Nanobody mutations at an asparagine-centred site on a Bacteroides DUF4847 protein

An asparagine on a strand of the target, a DUF4847 domain-containing protein from Bacteroides, formed hydrogen bonds with both side chains and backbone of the starting nanobody's CDR2. All structures and effects on binding described here were a prediction model's estimates, presumably reasonable but never measured.

Target sequence: MTGKMNIKTIGSLLLTFVMLFTFSACNDEDDVLEIFNGKTWKLTRLTTEGSKRQFYEGLWGSEKEEETSRDRLKQDGNFVLDFNLANVNGETTGTAEAHGFQASINNARVVVDGNKRTISITGKVSGSEKDQLGRAFINGLPNVFKYEGDSNSLTLYFKDGNTTKVMGFAAQ

Starting nanobody: QVQLVESGGALVQPGGSLRLSCAASGFTVSSYIMRWYRQAPGKEREWVAGMSSGEGTISYEDSVKGRFTISRDDARNTVYLQMNSLKPEDTAVYYCNVFLGRAYWGQGTQVTVSS

With each chain numbered sequentially, not by an antibody scheme, that asparagine was target Asn84, and its partners were binder Ser52, Thr57 and Ser59. In CDR1, Ile33 lay against it and Arg35 formed a salt bridge with target Asp82. Framework Tyr37 and Trp47 covered target Gly38, while CDR3 Phe99 rested on a patch including target Thr40 and Val80. Each variant was made from, and compared with, the best design so far, termed the template.

Engagement of the target by the I58K/L100A variant was predicted to persist about unchanged. Binder position 58 in CDR2 only grazed the target as either isoleucine or lysine, and position 100 in CDR3 had no lasting contact. Binder Thr57 lost its packing on target Leu85 and Ala86. The starting design remained the template.

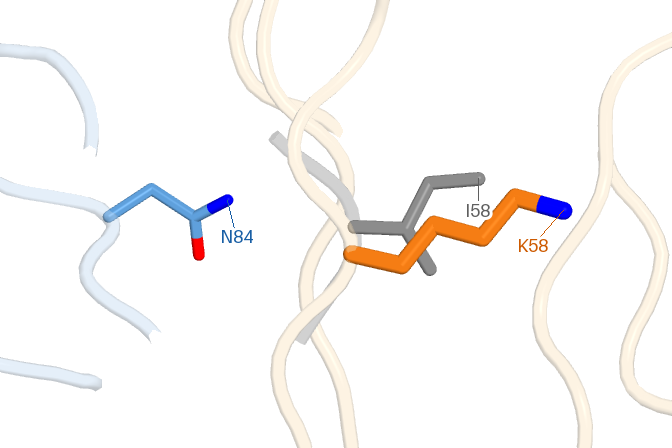
I58K is shown near target Asn84, with the old side chain gray, the new one orange and the target residue blue. These views use one predicted model apiece and draw its polar contacts as dashes; a bond that most other predictions lack is treated as absent in the text.

With I33D/G101D, the binder was predicted to bind far less readily and could not be placed reliably. Binder Ile33 had packed against target Asn84 and Glu97, and Gly101 had skimmed the loop containing target Asp76. Both mutations put carboxylates near acidic residues, so either may have caused repulsion.

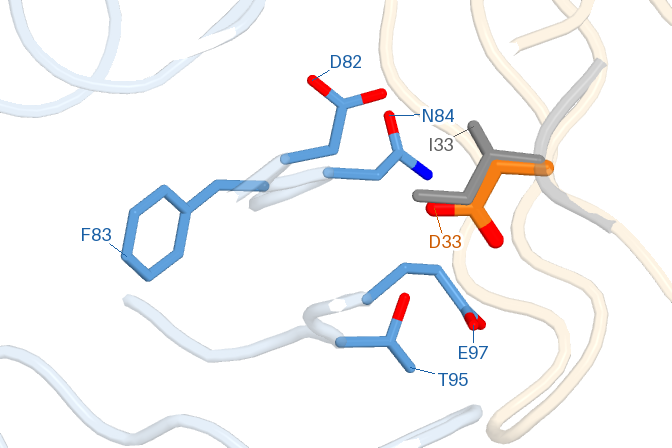
I33D is laid onto the template pose beside target Asp82, Asn84 and Glu97.

Given Y32K, the model expected improved binding, and this variant became the template. In CDR1, Tyr32 had made no stable contact, whereas Lys32 lightly touched target Glu97, plausibly aided by its opposite charge. Binder Ile33 gained packing on target Asp82 and Phe83, and Arg35 on target Gly38. However, binder Ser53 lost its hydrogen bond to target Asn107, and Thr57 its packing on target Leu85 and Ala86.

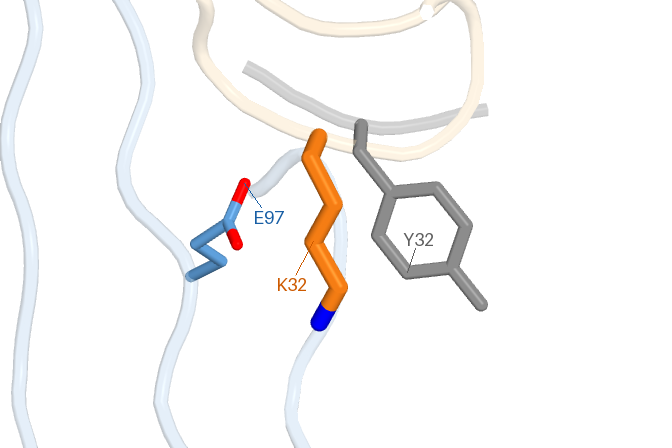
Y32K is shown with target Glu97.

Predicted engagement by the S52A/T57Y variant waned sharply, leaving no dependable binding orientation. Alanine removed the hydroxyl through which binder Ser52 had bonded to target Asn84 and Thr95. Binder Thr57 had sat against target Gly94, where a tyrosine ring may not have fitted. The two effects were not separated.

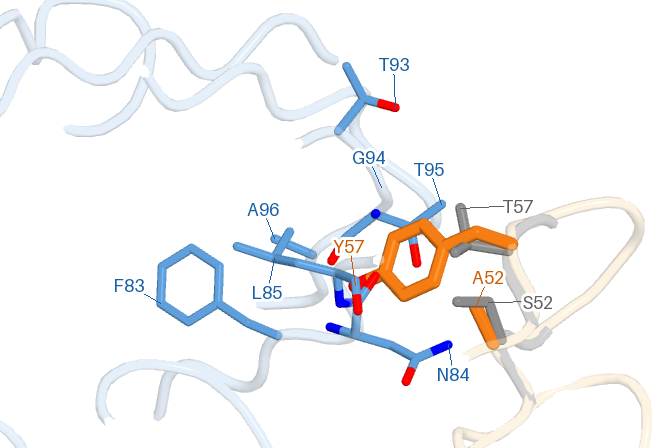
S52A/T57Y is laid onto the template pose beside target Asn84, Gly94 and Thr95.

Carrying G50S/F99H, the binder was expected to bind much less readily, and its placement became uncertain. Gly50 in CDR2 had just reached target Asn84, perhaps leaving little room for a side chain. Binder Phe99 had packed against target Thr40, Val80 and Gln172, a surface that the smaller, more polar histidine might cover less well.

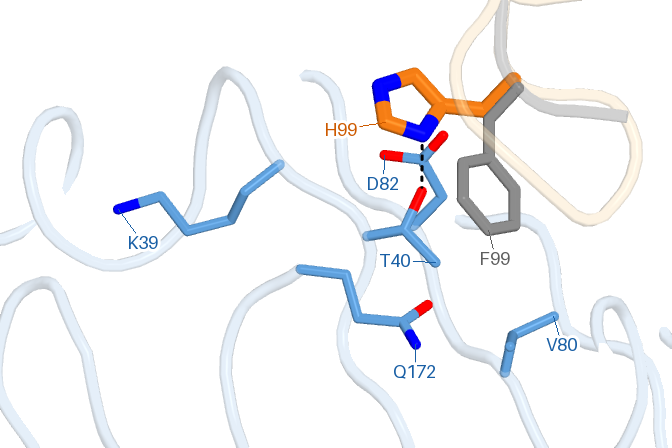
F99H is shown with target Thr40, Val80, Asp82 and Gln172.

Given S59T, the model expected greatly diminished binding and found no reliable pose. Binder Ser59 had hydrogen-bonded to target Asn84 and lain against Ala86. Threonine retains the hydroxyl, so its added methyl group probably crowded the site or turned the hydroxyl away.

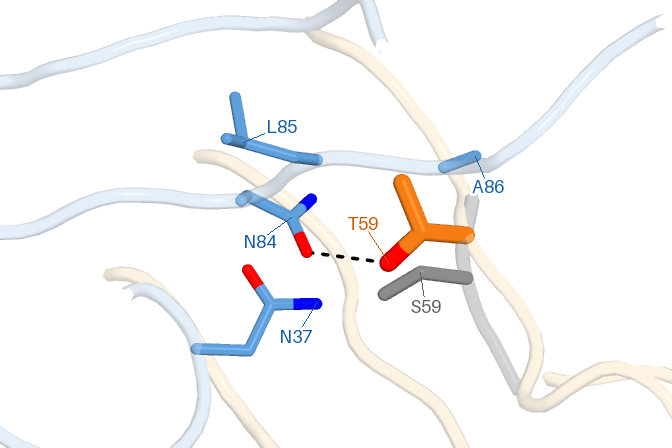
S59T is shown with target Asn84, Leu85 and Ala86.

Modelled engagement by the I33S variant fell steeply, with no well-defined complex. Binder Ile33 had spanned target Asp82, Phe83, Asn84 and Glu97, and its backbone had hydrogen-bonded to Glu97. Serine presumably lacked the nonpolar bulk to fill this space, polar though most of those neighbours were.

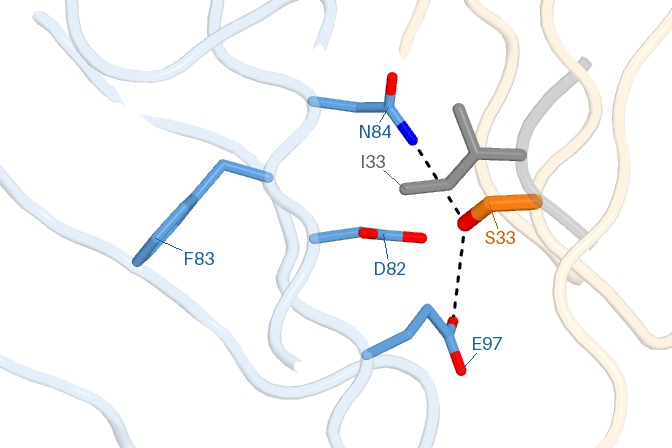
I33S is shown with target Asp82, Phe83, Asn84 and Glu97.

With S59D/G101S, the binder was predicted to bind far less readily and had no settled position. Aspartate replaced the small hydroxyl partner of target Asn84 with a larger, charged group. In this template, binder Gly101 shared a backbone-to-backbone hydrogen bond with target Gly77, which may have required a conformation easier for glycine than for serine.

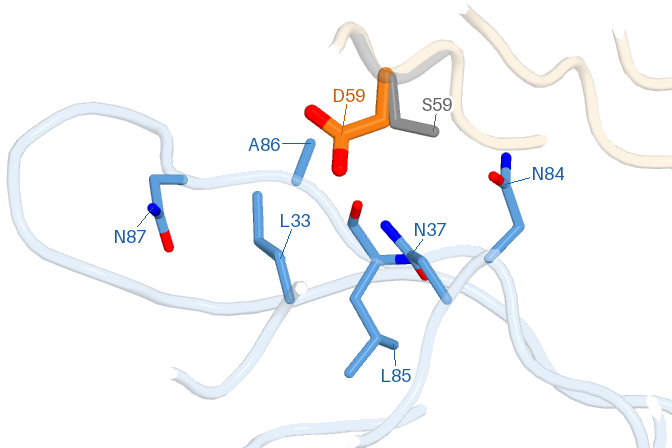
S59D is laid onto the template pose beside target Asn37, Asn84 and Ala86.

Given S53D/S59D, the model expected much weaker binding and could not dock the binder with confidence. Binder Ser53 had only brushed target Glu97 and Asn107, but an aspartate there could have repelled Glu97. Disruption of the bond between binder Ser59 and target Asn84 was also plausible, although S59D was never tested alone.

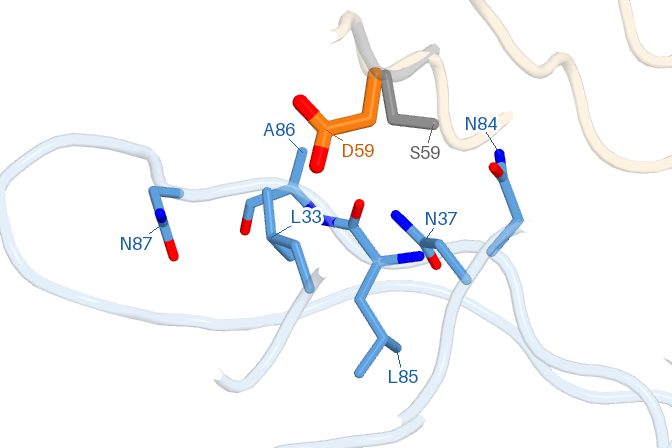
S59D is overlaid on the template pose near target Asn84, Leu85 and Ala86.

Engagement by the S53I/G101V variant was computed to wane greatly, and the pose shifted. Binder Ile53 packed against target Asn107, but Val101 merely skimmed target Asp76 and Gly77, without glycine's backbone hydrogen bond. Binder Ile33 also lost its packing on target Phe83. The branched valine may have pushed CDR3 away from the target loop.

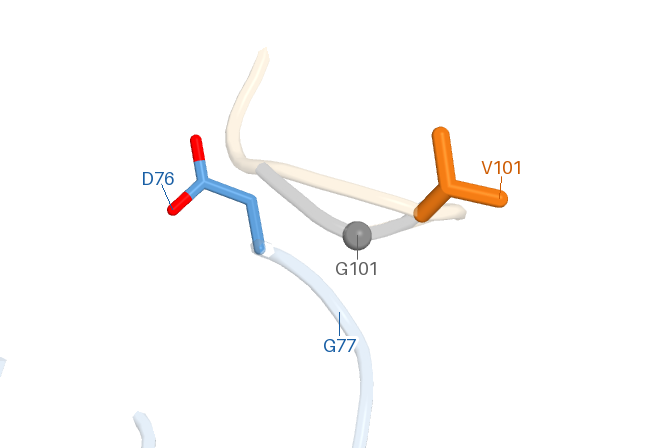
G101V is shown with target Asp76 and Gly77.

With I58K/L100A, this time on the Lys32 background, the binder was predicted to bind more readily, and both mutations entered the template. Lys58, like isoleucine, only grazed target Asn84 and Ala86, and position 100 still had no stable contact. Elsewhere, binder Ser53 regained its hydrogen bond to target Asn107, Phe99 gained packing on target Gly77, and Ser59 lost packing on target Ala86. The mutated residues' own contacts did not explain why the pair helped only now.

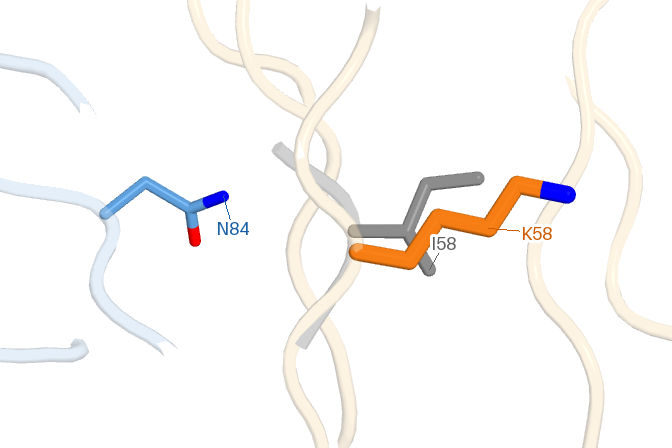
I58K is shown beside target Asn84.

Given S31R/K58R, the model expected improved binding, and the variant became the template. Both arginines stayed as peripheral as their predecessors, Arg31 by target Glu97 and Arg58 by target Asn84 and Ala86. Binder Lys32, however, now formed a salt bridge with Glu97. Extra positive charge in CDR1 may have suited this acidic patch, but neither mutation was isolated.

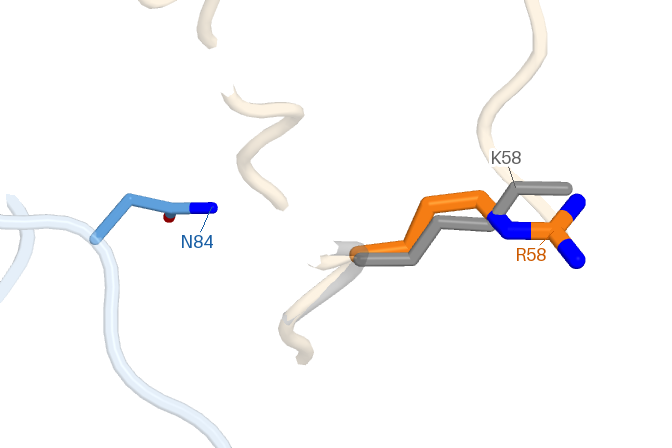
K58R is shown beside target Asn84.

Predicted engagement by the S53N variant dropped sharply, and no trustworthy pose remained. Binder Ser53 had hydrogen-bonded to target Asn107. Asparagine can also form hydrogen bonds, but its longer amide side chain probably could not reproduce the geometry of the short hydroxyl.

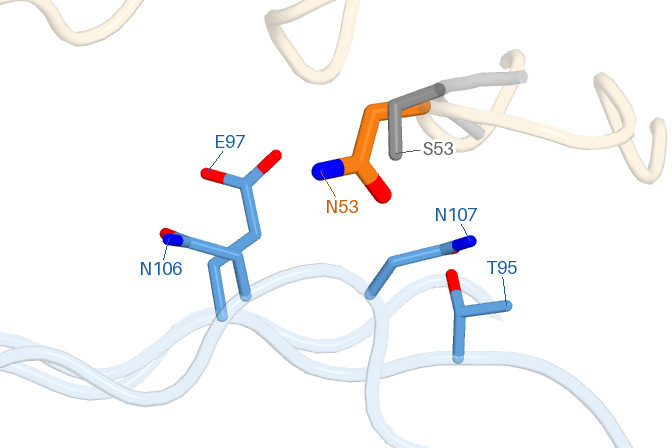
S53N is laid onto the template pose beside target Thr95, Glu97 and Asn107.

Bearing I33Q/R58K, the binder was expected to bind far less readily, in a different pose. Gln33 left the patch around target Asn84, instead lying against target Gly77 and bonding through its backbone to Asp76. Lys58 lost arginine's slight contact. Because an earlier template had accommodated Lys58, the polar glutamine was the likelier cause.

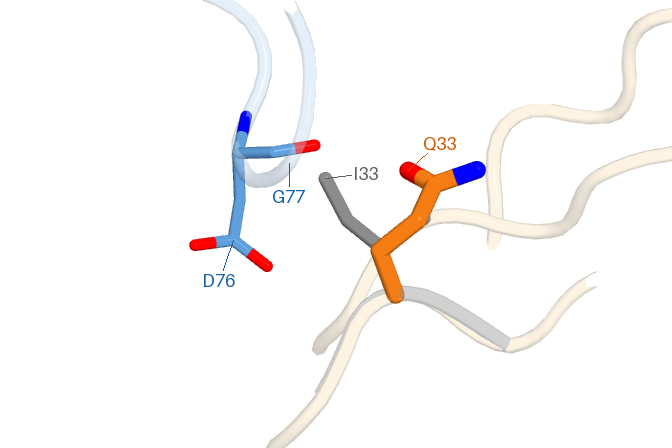
I33Q is shown with target Asp76 and Gly77, with the old binder laid onto the new pose.

Given G50H/S52F, the model expected severely diminished binding, with no reliable placement. Both mutations put rings where small CDR2 residues had approached target Asn84, and phenylalanine could not make the hydrogen bonds of binder Ser52 to target Asn84 and Thr95. Crowding and lost bonding may both have contributed.

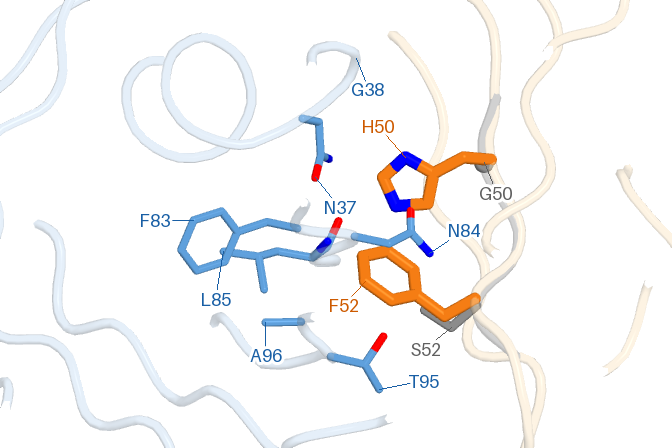
G50H/S52F is laid onto the template pose beside target Gly38, Asn84 and Thr95.

Engagement by the S52K variant was predicted to weaken greatly, leaving the orientation unresolved. This single mutation replaced the serine bridging target Asn84 and Thr95 with a long, charged side chain. Together with the alanine- and phenylalanine-containing variants, it suggested that the position needed both small size and a hydroxyl.

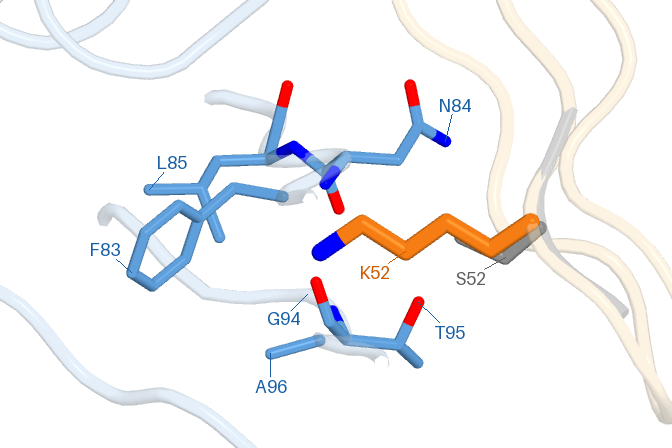
S52K is laid onto the template pose beside target Asn84, Gly94 and Thr95.

With I33V, the binder was predicted to bind much less readily. Val33 still lay against target Asn84 and Glu97 but no longer packed against Asp82 or Phe83. Its backbone hydrogen bond to Glu97 disappeared, as did the salt bridge from binder Lys32. Hydrophobicity alone thus appeared insufficient without the full reach of isoleucine.

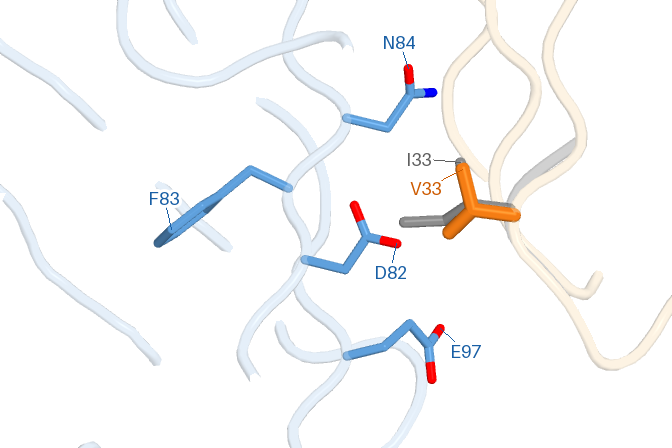
I33V is shown with target Asp82, Phe83, Asn84 and Glu97.

The best design overall carried S31R/Y32K/I58R/L100A. Its interface was modelled with confidence, and its predicted binding was far better than that of the starting nanobody.

Final nanobody: QVQLVESGGALVQPGGSLRLSCAASGFTVSRKIMRWYRQAPGKEREWVAGMSSGEGTRSYEDSVKGRFTISRDDARNTVYLQMNSLKPEDTAVYYCNVFAGRAYWGQGTQVTVSS

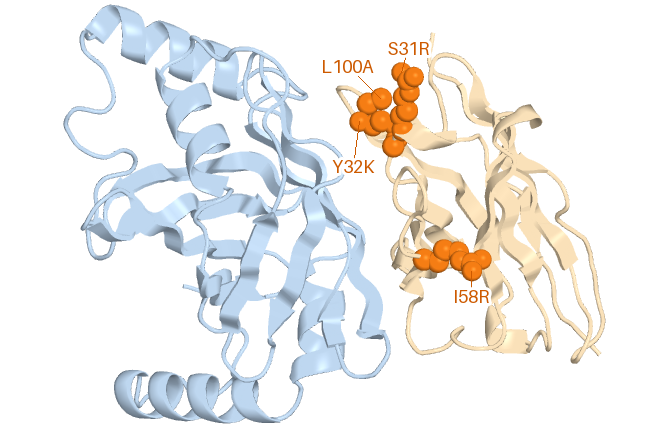
The final complex is shown with the target pale blue, the binder pale orange and the side chains that differ from the start as orange spheres.

For this target, the predictions favored keeping a closely fitted core. On the binder, this meant isoleucine at 33 across target Asp82, Phe83, Asn84 and Glu97, with small serine hydroxyls at 52 and 59 for target Asn84 and at 53 for target Asn107. Binder Gly50, aromatic Phe99 and backbone-bonded Gly101 also appeared worth keeping, although they were changed only in pairs. Binder Arg35, paired with target Asp82, and the framework aromatics over target Gly38 contributed contacts but were never varied.

Predicted gains came from the binder's rim, through lysine at 32 facing target Glu97 and, in combinations, basic residues at 31 and 58 and alanine at 100. The predictions disfavored shorter or polar replacements for Ile33, even modest enlargement of the CDR2 serines, and variants adding acidic side chains against this already acidic surface.